Researcher: The target is an Fe-S oxidoreductase from Candidatus Altarchaeota.

Target sequence: MIDIISEKEIKKWKCVYKECEALCCAHPPLITIGSIRRISDATKLKPEEFVHLSEDKPGLFRLKTREKDGKCFFSNDDHSCELHKIDKHPLFCRMLPFKFDGLTYGDEIILRLKAIQECPGYGKGGDFDDEAKTEIEKWAARFARELENYVRLKHKGLSFNEIFNKNWREIE

Starting minibinder: MTNKELALKYFDAAREKMEKEGASEDEIMDYMLALGFIILQVAAKNGMTFKEAREFILKEAKQ

Modeller: Every structure and effect on binding here is predicted, and none is measured.

Researcher: With asparagine in place of the binder's Leu8, would it hold the target more firmly?

Modeller: Yes, more firmly, by prediction. In helix 1, leucine rests against target Asp3, whereas asparagine touches target Ile5 and hydrogen-bonds to Arg112. A neutral amide probably suits these partly charged surroundings. Binder Lys4 also gains a salt bridge to target Asp3. This variant becomes the parent sequence.

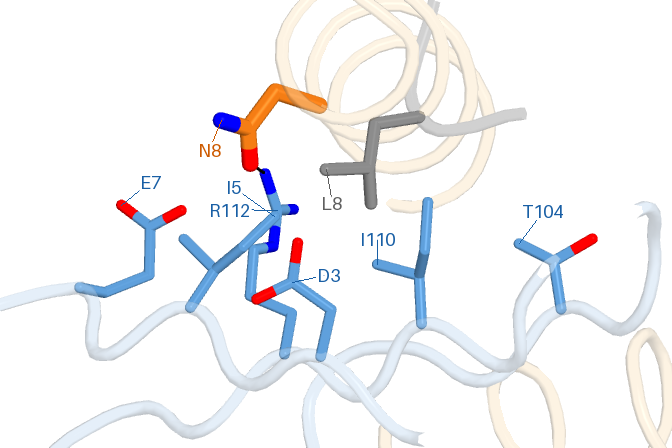
Asparagine (orange) in place of binder Leu8 (gray), with target residues including Asp3, Ile5 and Arg112 in blue. Here and below, any dashes link polar atoms that lie close in one sampled model; the discussion ignores those that don't recur across predictions.

Researcher: For glutamate in place of binder Asn8, is the word stronger or weaker?

Modeller: Weaker, as modelled. The hydrogen bonds to target Arg112 and the contact with Ile5 disappear. Despite its opposite charge, glutamate only grazes that arginine, suggesting that geometry matters more than charge here. Asn8 stays.

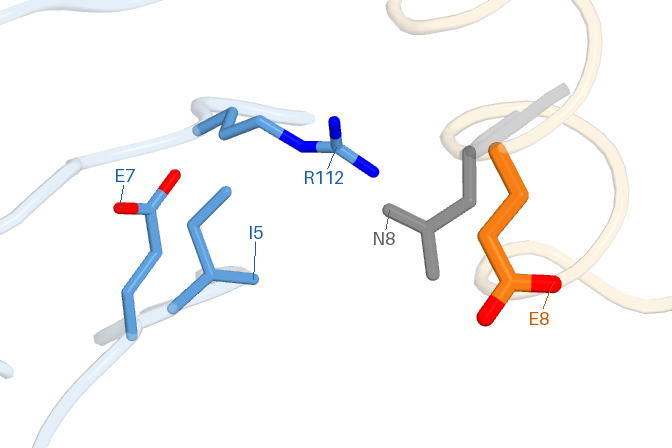
Glutamate in place of binder Asn8, with target Ile5, Glu7 and Arg112.

Researcher: Is binding diminished with glutamine in place of binder Met32 and asparagine in place of Phe50?

Modeller: No, predicted binding is enhanced. Gln32, in helix 2, keeps methionine's contacts with target Asp101 and Gly102 and adds a hydrogen bond to the Asp101 backbone. Asn50, in helix 3, stays against target Tyr105 and Gly106, loses Arg152, and trades packing against Glu148 for a hydrogen bond. Either new bond could help, so neither change gets sole credit. Both enter the parent sequence.

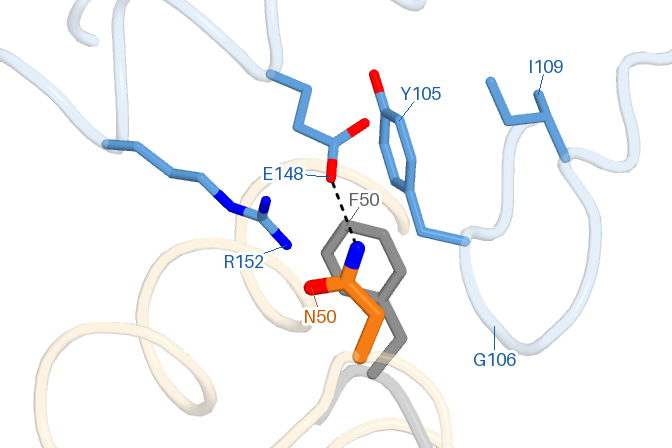
Asparagine in place of binder Phe50, with target Tyr105, Gly106, Glu148 and Arg152.

Researcher: Could asparagine in place of binder Asp12, with proline in place of Leu35, cost some grip?

Modeller: Yes, the predicted grip loosens. In helix 1, Asp12's salt bridge to target Arg112 becomes a hydrogen bond. Position 35 only brushes target Leu103 either way, but proline may strain helix 2. Either could be responsible, and neither is kept.

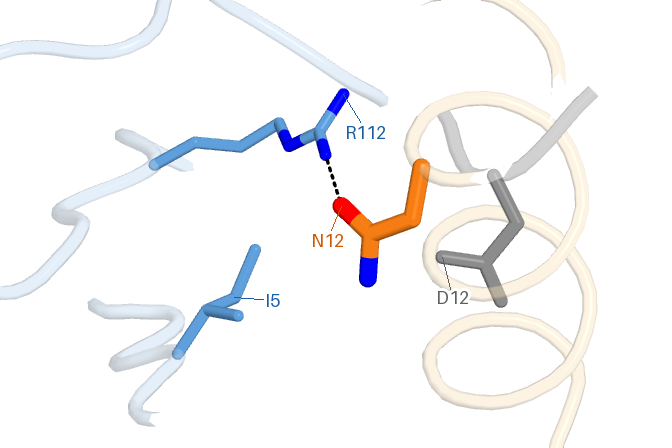
Asparagine in place of binder Asp12, with target Ile5 and Arg112.

Researcher: Does tyrosine in place of binder Phe11, with glutamate in place of Gln32, affect binding at all?

Modeller: Yes, it greatly weakens predicted binding. In the parent sequence, Phe11 in helix 1 lies against target Gly102, Leu103, Thr104 and Arg112, while Gln32 bonds to the target's Asp101 backbone. The variant cannot be placed reliably, and the pair alone cannot show which change hurts.

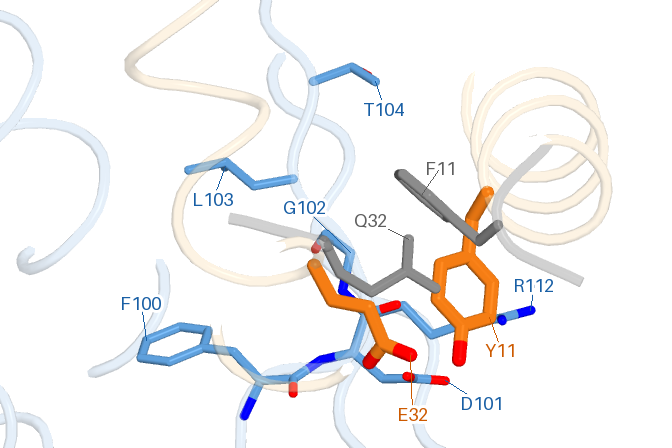
Tyrosine in place of binder Phe11 and glutamate in place of Gln32, overlaid on the earlier pose with target Asp101, Leu103 and Arg112.

Researcher: Is tyrosine in place of binder Phe11, alone, going to bind worse?

Modeller: Yes, far worse in the prediction. The ring still meets target Gly102, Thr104 and Arg112, but packing against Leu103 gives way to a hydrogen bond with its backbone. That bond may not repay the cost of stripping water from the hydroxyl. Phe11 stays.

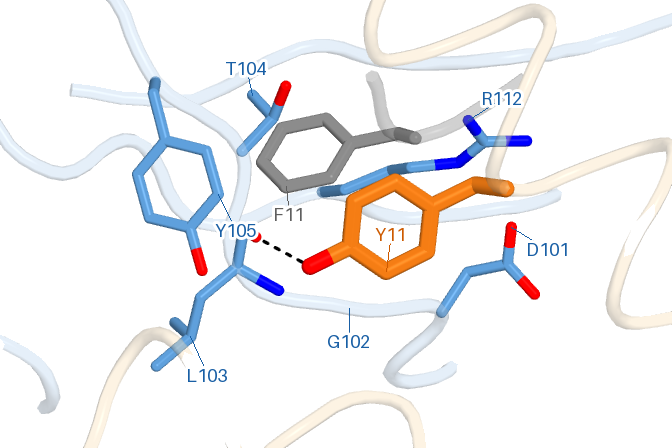
Tyrosine in place of binder Phe11, with target Gly102, Leu103, Thr104 and Arg112.

Researcher: Would lysine in place of binder Leu40 give a firmer hold?

Modeller: No, a far looser one is predicted. Leu40, in helix 2, nestles among target Tyr105, Leu147, Glu148 and Val151. The variant has no dependable pose, but this largely nonpolar patch probably disfavors a buried charge.

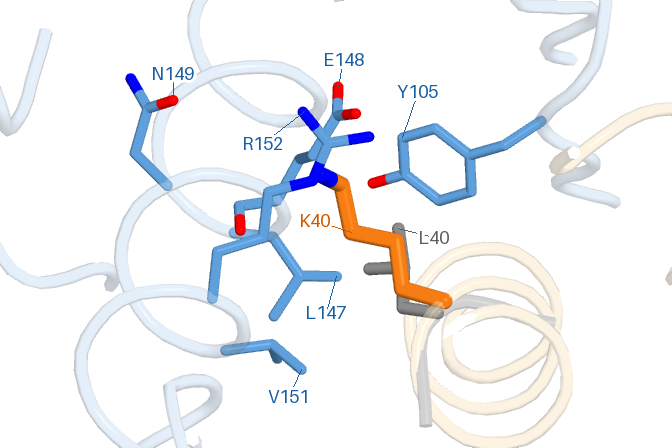
Lysine in place of binder Leu40, overlaid on the earlier pose with target Tyr105, Leu147, Glu148 and Val151.

Researcher: Stronger or weaker, with threonine in place of binder Glu25?

Modeller: Much weaker, as computed, with no trustworthy pose. Glu25, in helix 2, hardly reaches target Lys114, so the contacts don't explain a loss this large. Glu25 stays.

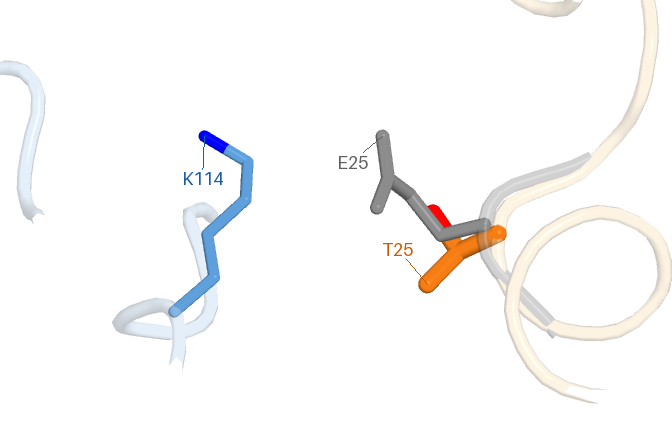
Threonine in place of binder Glu25, overlaid on the earlier pose with target Lys114.

Researcher: Does histidine in place of binder Leu40 diminish binding?

Modeller: Yes, predicted binding is greatly diminished. Histidine keeps target Tyr105 but loses Leu147, Glu148 and Val151. A flat, polar ring seems unable to fill the patch as leucine does.

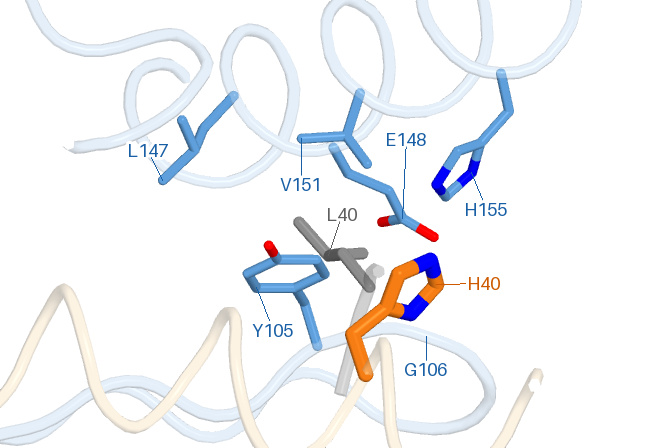
Histidine in place of binder Leu40, with target Tyr105, Leu147, Glu148 and Val151.

Researcher: Could phenylalanine in place of binder Arg54 cost some grip?

Modeller: Yes, the modelled grip loosens sharply. Arg54, in helix 3, skims the target from Thr104 to Asp107, while phenylalanine settles against Tyr105 and Gly106. That closer contact doesn't explain the loss, though the salt bridge from binder Asp26 to target Lys99 also disappears. Arg54 stays.

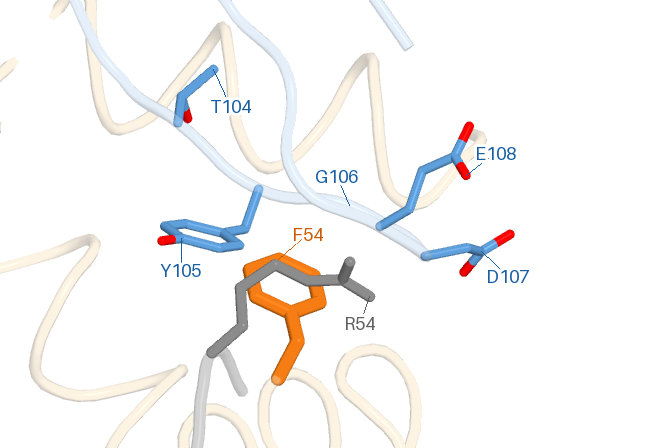
Phenylalanine in place of binder Arg54, with target Tyr105, Gly106 and Asp107.

Researcher: Does arginine in place of binder Asn50 do anything to binding?

Modeller: Yes, it is predicted to weaken it greatly. Asparagine's hydrogen bond to target Glu148 becomes a salt bridge, and arginine also reaches Ile109 and bonds to the Gly106 backbone. Elsewhere, however, binder Asp26 loses target Lys99, and binder Met29 loses target Phe92 and Lys99. Accommodating the long side chain may unsettle the start of helix 2. Asn50 stays.

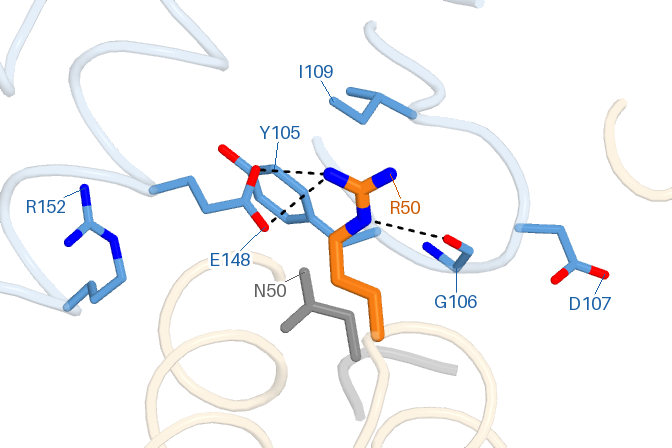
Arginine in place of binder Asn50, with target Gly106, Ile109 and Glu148.

Researcher: Will the variant with glutamate in place of binder Leu40 bind worse?

Modeller: Yes, far worse, by prediction. Glutamate lies against target Tyr105 and Gly106, abandoning Leu147, Glu148 and Val151. Both charges and histidine now fare badly here, which points to a need for nonpolar packing.

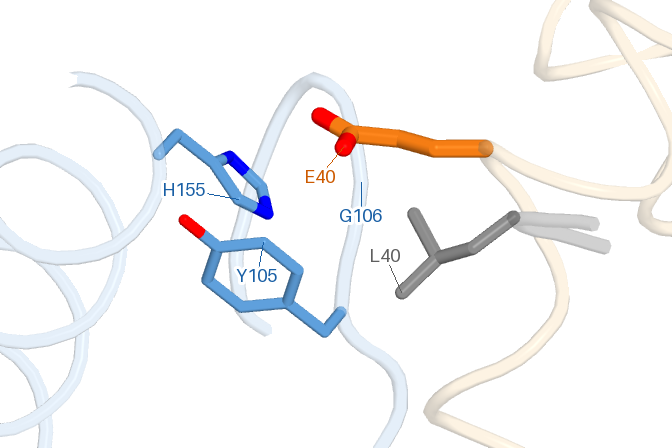
Glutamate in place of binder Leu40, with the earlier binder overlaid on the new pose and target Tyr105, Gly106 and His155 drawn.

Researcher: Would glutamate in place of binder Gln32, alone, hold more firmly?

Modeller: No, far less firmly in the model, and no reliable pose emerges. Glutamine can donate a hydrogen bond to the backbone of target Asp101. Glutamate cannot, and its charge probably repels that aspartate. So this change and tyrosine in place of binder Phe11 each hurt separately.

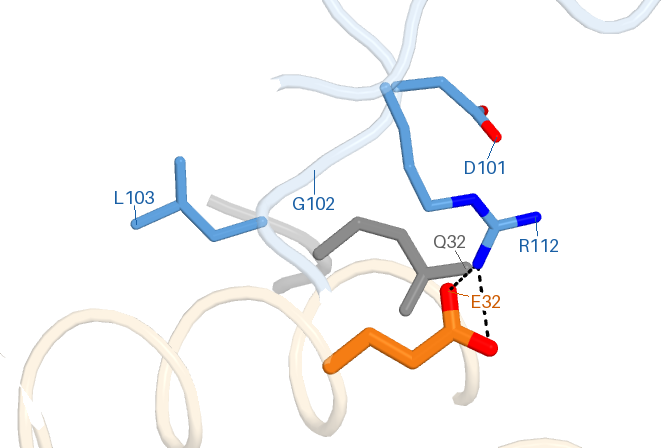
Glutamate in place of binder Gln32, with target Asp101 and Gly102.

Researcher: Which word fits tyrosine in place of binder Ala34, stronger or weaker?

Modeller: Stronger, as predicted. From helix 2, alanine scarcely reaches Lys57 in a target loop, while tyrosine rests against it with no other contacts changing. The ring plausibly covers the hydrocarbon part of that lysine. Tyr34 joins the parent sequence.

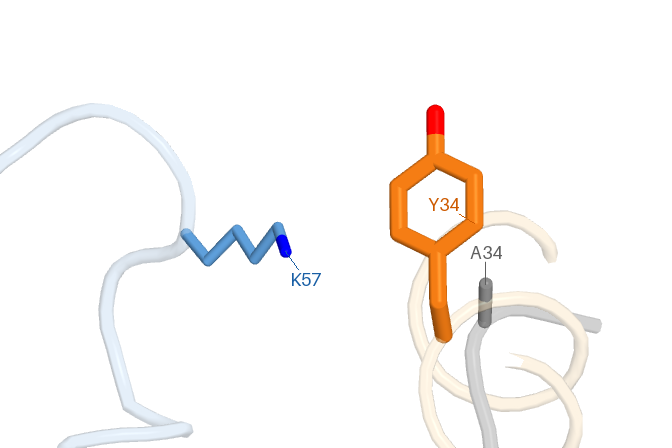
Tyrosine in place of binder Ala34, with target Lys57.

Researcher: Is binding diminished with isoleucine in place of binder Lys45?

Modeller: No, predicted binding is about the same. Lysine, late in helix 2, brushes target His155, and isoleucine makes fuller contact, apparently to little benefit. The parent sequence keeps Lys45.

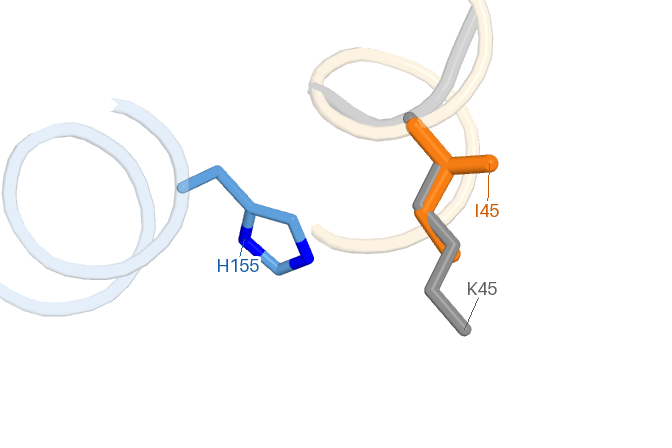
Isoleucine in place of binder Lys45, with target His155.

Researcher: Could isoleucine in place of binder Leu35, with valine in place of Leu40, cost some grip?

Modeller: Yes, the computed grip loosens. Position 35 loses its faint contact with target Leu103. The shorter valine keeps target Tyr105, Glu148 and Val151 but misses Leu147. Both new side chains also branch near the backbone, which helices tend to disfavor. Their effects can't be separated, and both leucines stay.

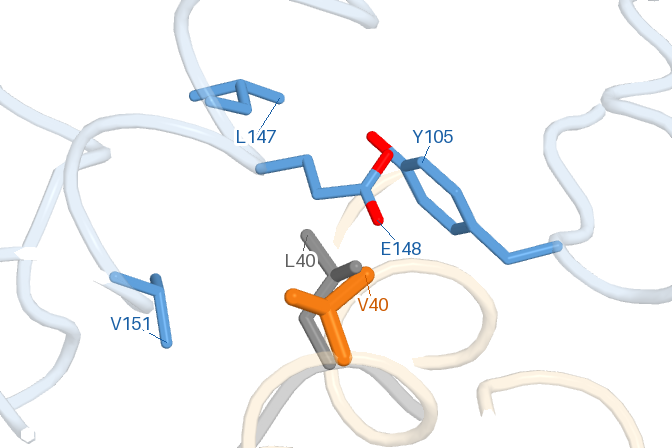
Valine in place of binder Leu40, with target Tyr105, Leu147, Glu148 and Val151.

Researcher: Does phenylalanine in place of binder Gly36 affect binding at all?

Modeller: Yes, predicted binding becomes much weaker. Glycine, in helix 2, lightly touches target Leu103 and Tyr105. Phenylalanine instead meets target Ile2, Ile109, Leu111, Ala144 and Leu147 in a shifted pose, and binder Asn8 loses its hydrogen bond to target Arg112. The original arrangement probably has no room for a ring. Gly36 stays.

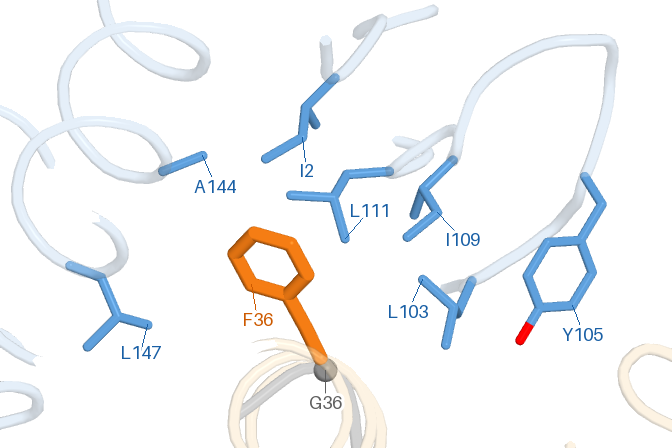
Phenylalanine in place of binder Gly36, with target Leu103, Tyr105, Ile109 and Leu147.

Researcher: Which design comes out best overall?

Modeller: The one carrying Asn8, Gln32, Tyr34 and Asn50. It is predicted to bind far better than the starting design, and its interface is modelled with confidence.

Final sequence: MTNKELANKYFDAAREKMEKEGASEDEIMDYQLYLGFIILQVAAKNGMTNKEAREFILKEAKQ

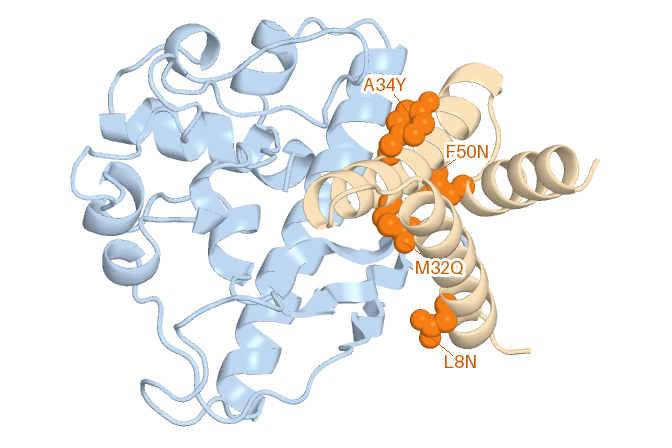
The final complex, with the target pale blue, the binder pale orange and side chains that differ from the start as orange spheres.

Researcher: What does this target want from a binder?

Modeller: The predictions favor a closely fitted nonpolar center: binder Phe11 against target Gly102 to Thr104, binder Leu40 among target Tyr105, Leu147 and Val151, and tiny Gly36 where the binder seems short of room. Binder Met29, Leu33 and Phe37 add packing, though no variant tests them.

Around that center, they favor neutral amides at binder positions 8, 32 and 50, hydrogen-bonding respectively to target Arg112, the Asp101 backbone and Glu148, although the gain from the last two is seen only jointly. They also favor tyrosine at 34, against target Lys57. Binder Asp12 and Asp26 supply salt bridges to target Arg112 and Lys99, and the binder's Glu25 and Arg54 seem worth keeping despite their slight contacts.

In the binder, the predictions disfavor polar or charged side chains at 40, a ring hydroxyl at 11, bulk at 36, glutamate at 8 or 32, and arginine at 50. They give no reason to assume that an added contact helps, especially when others are lost across the interface.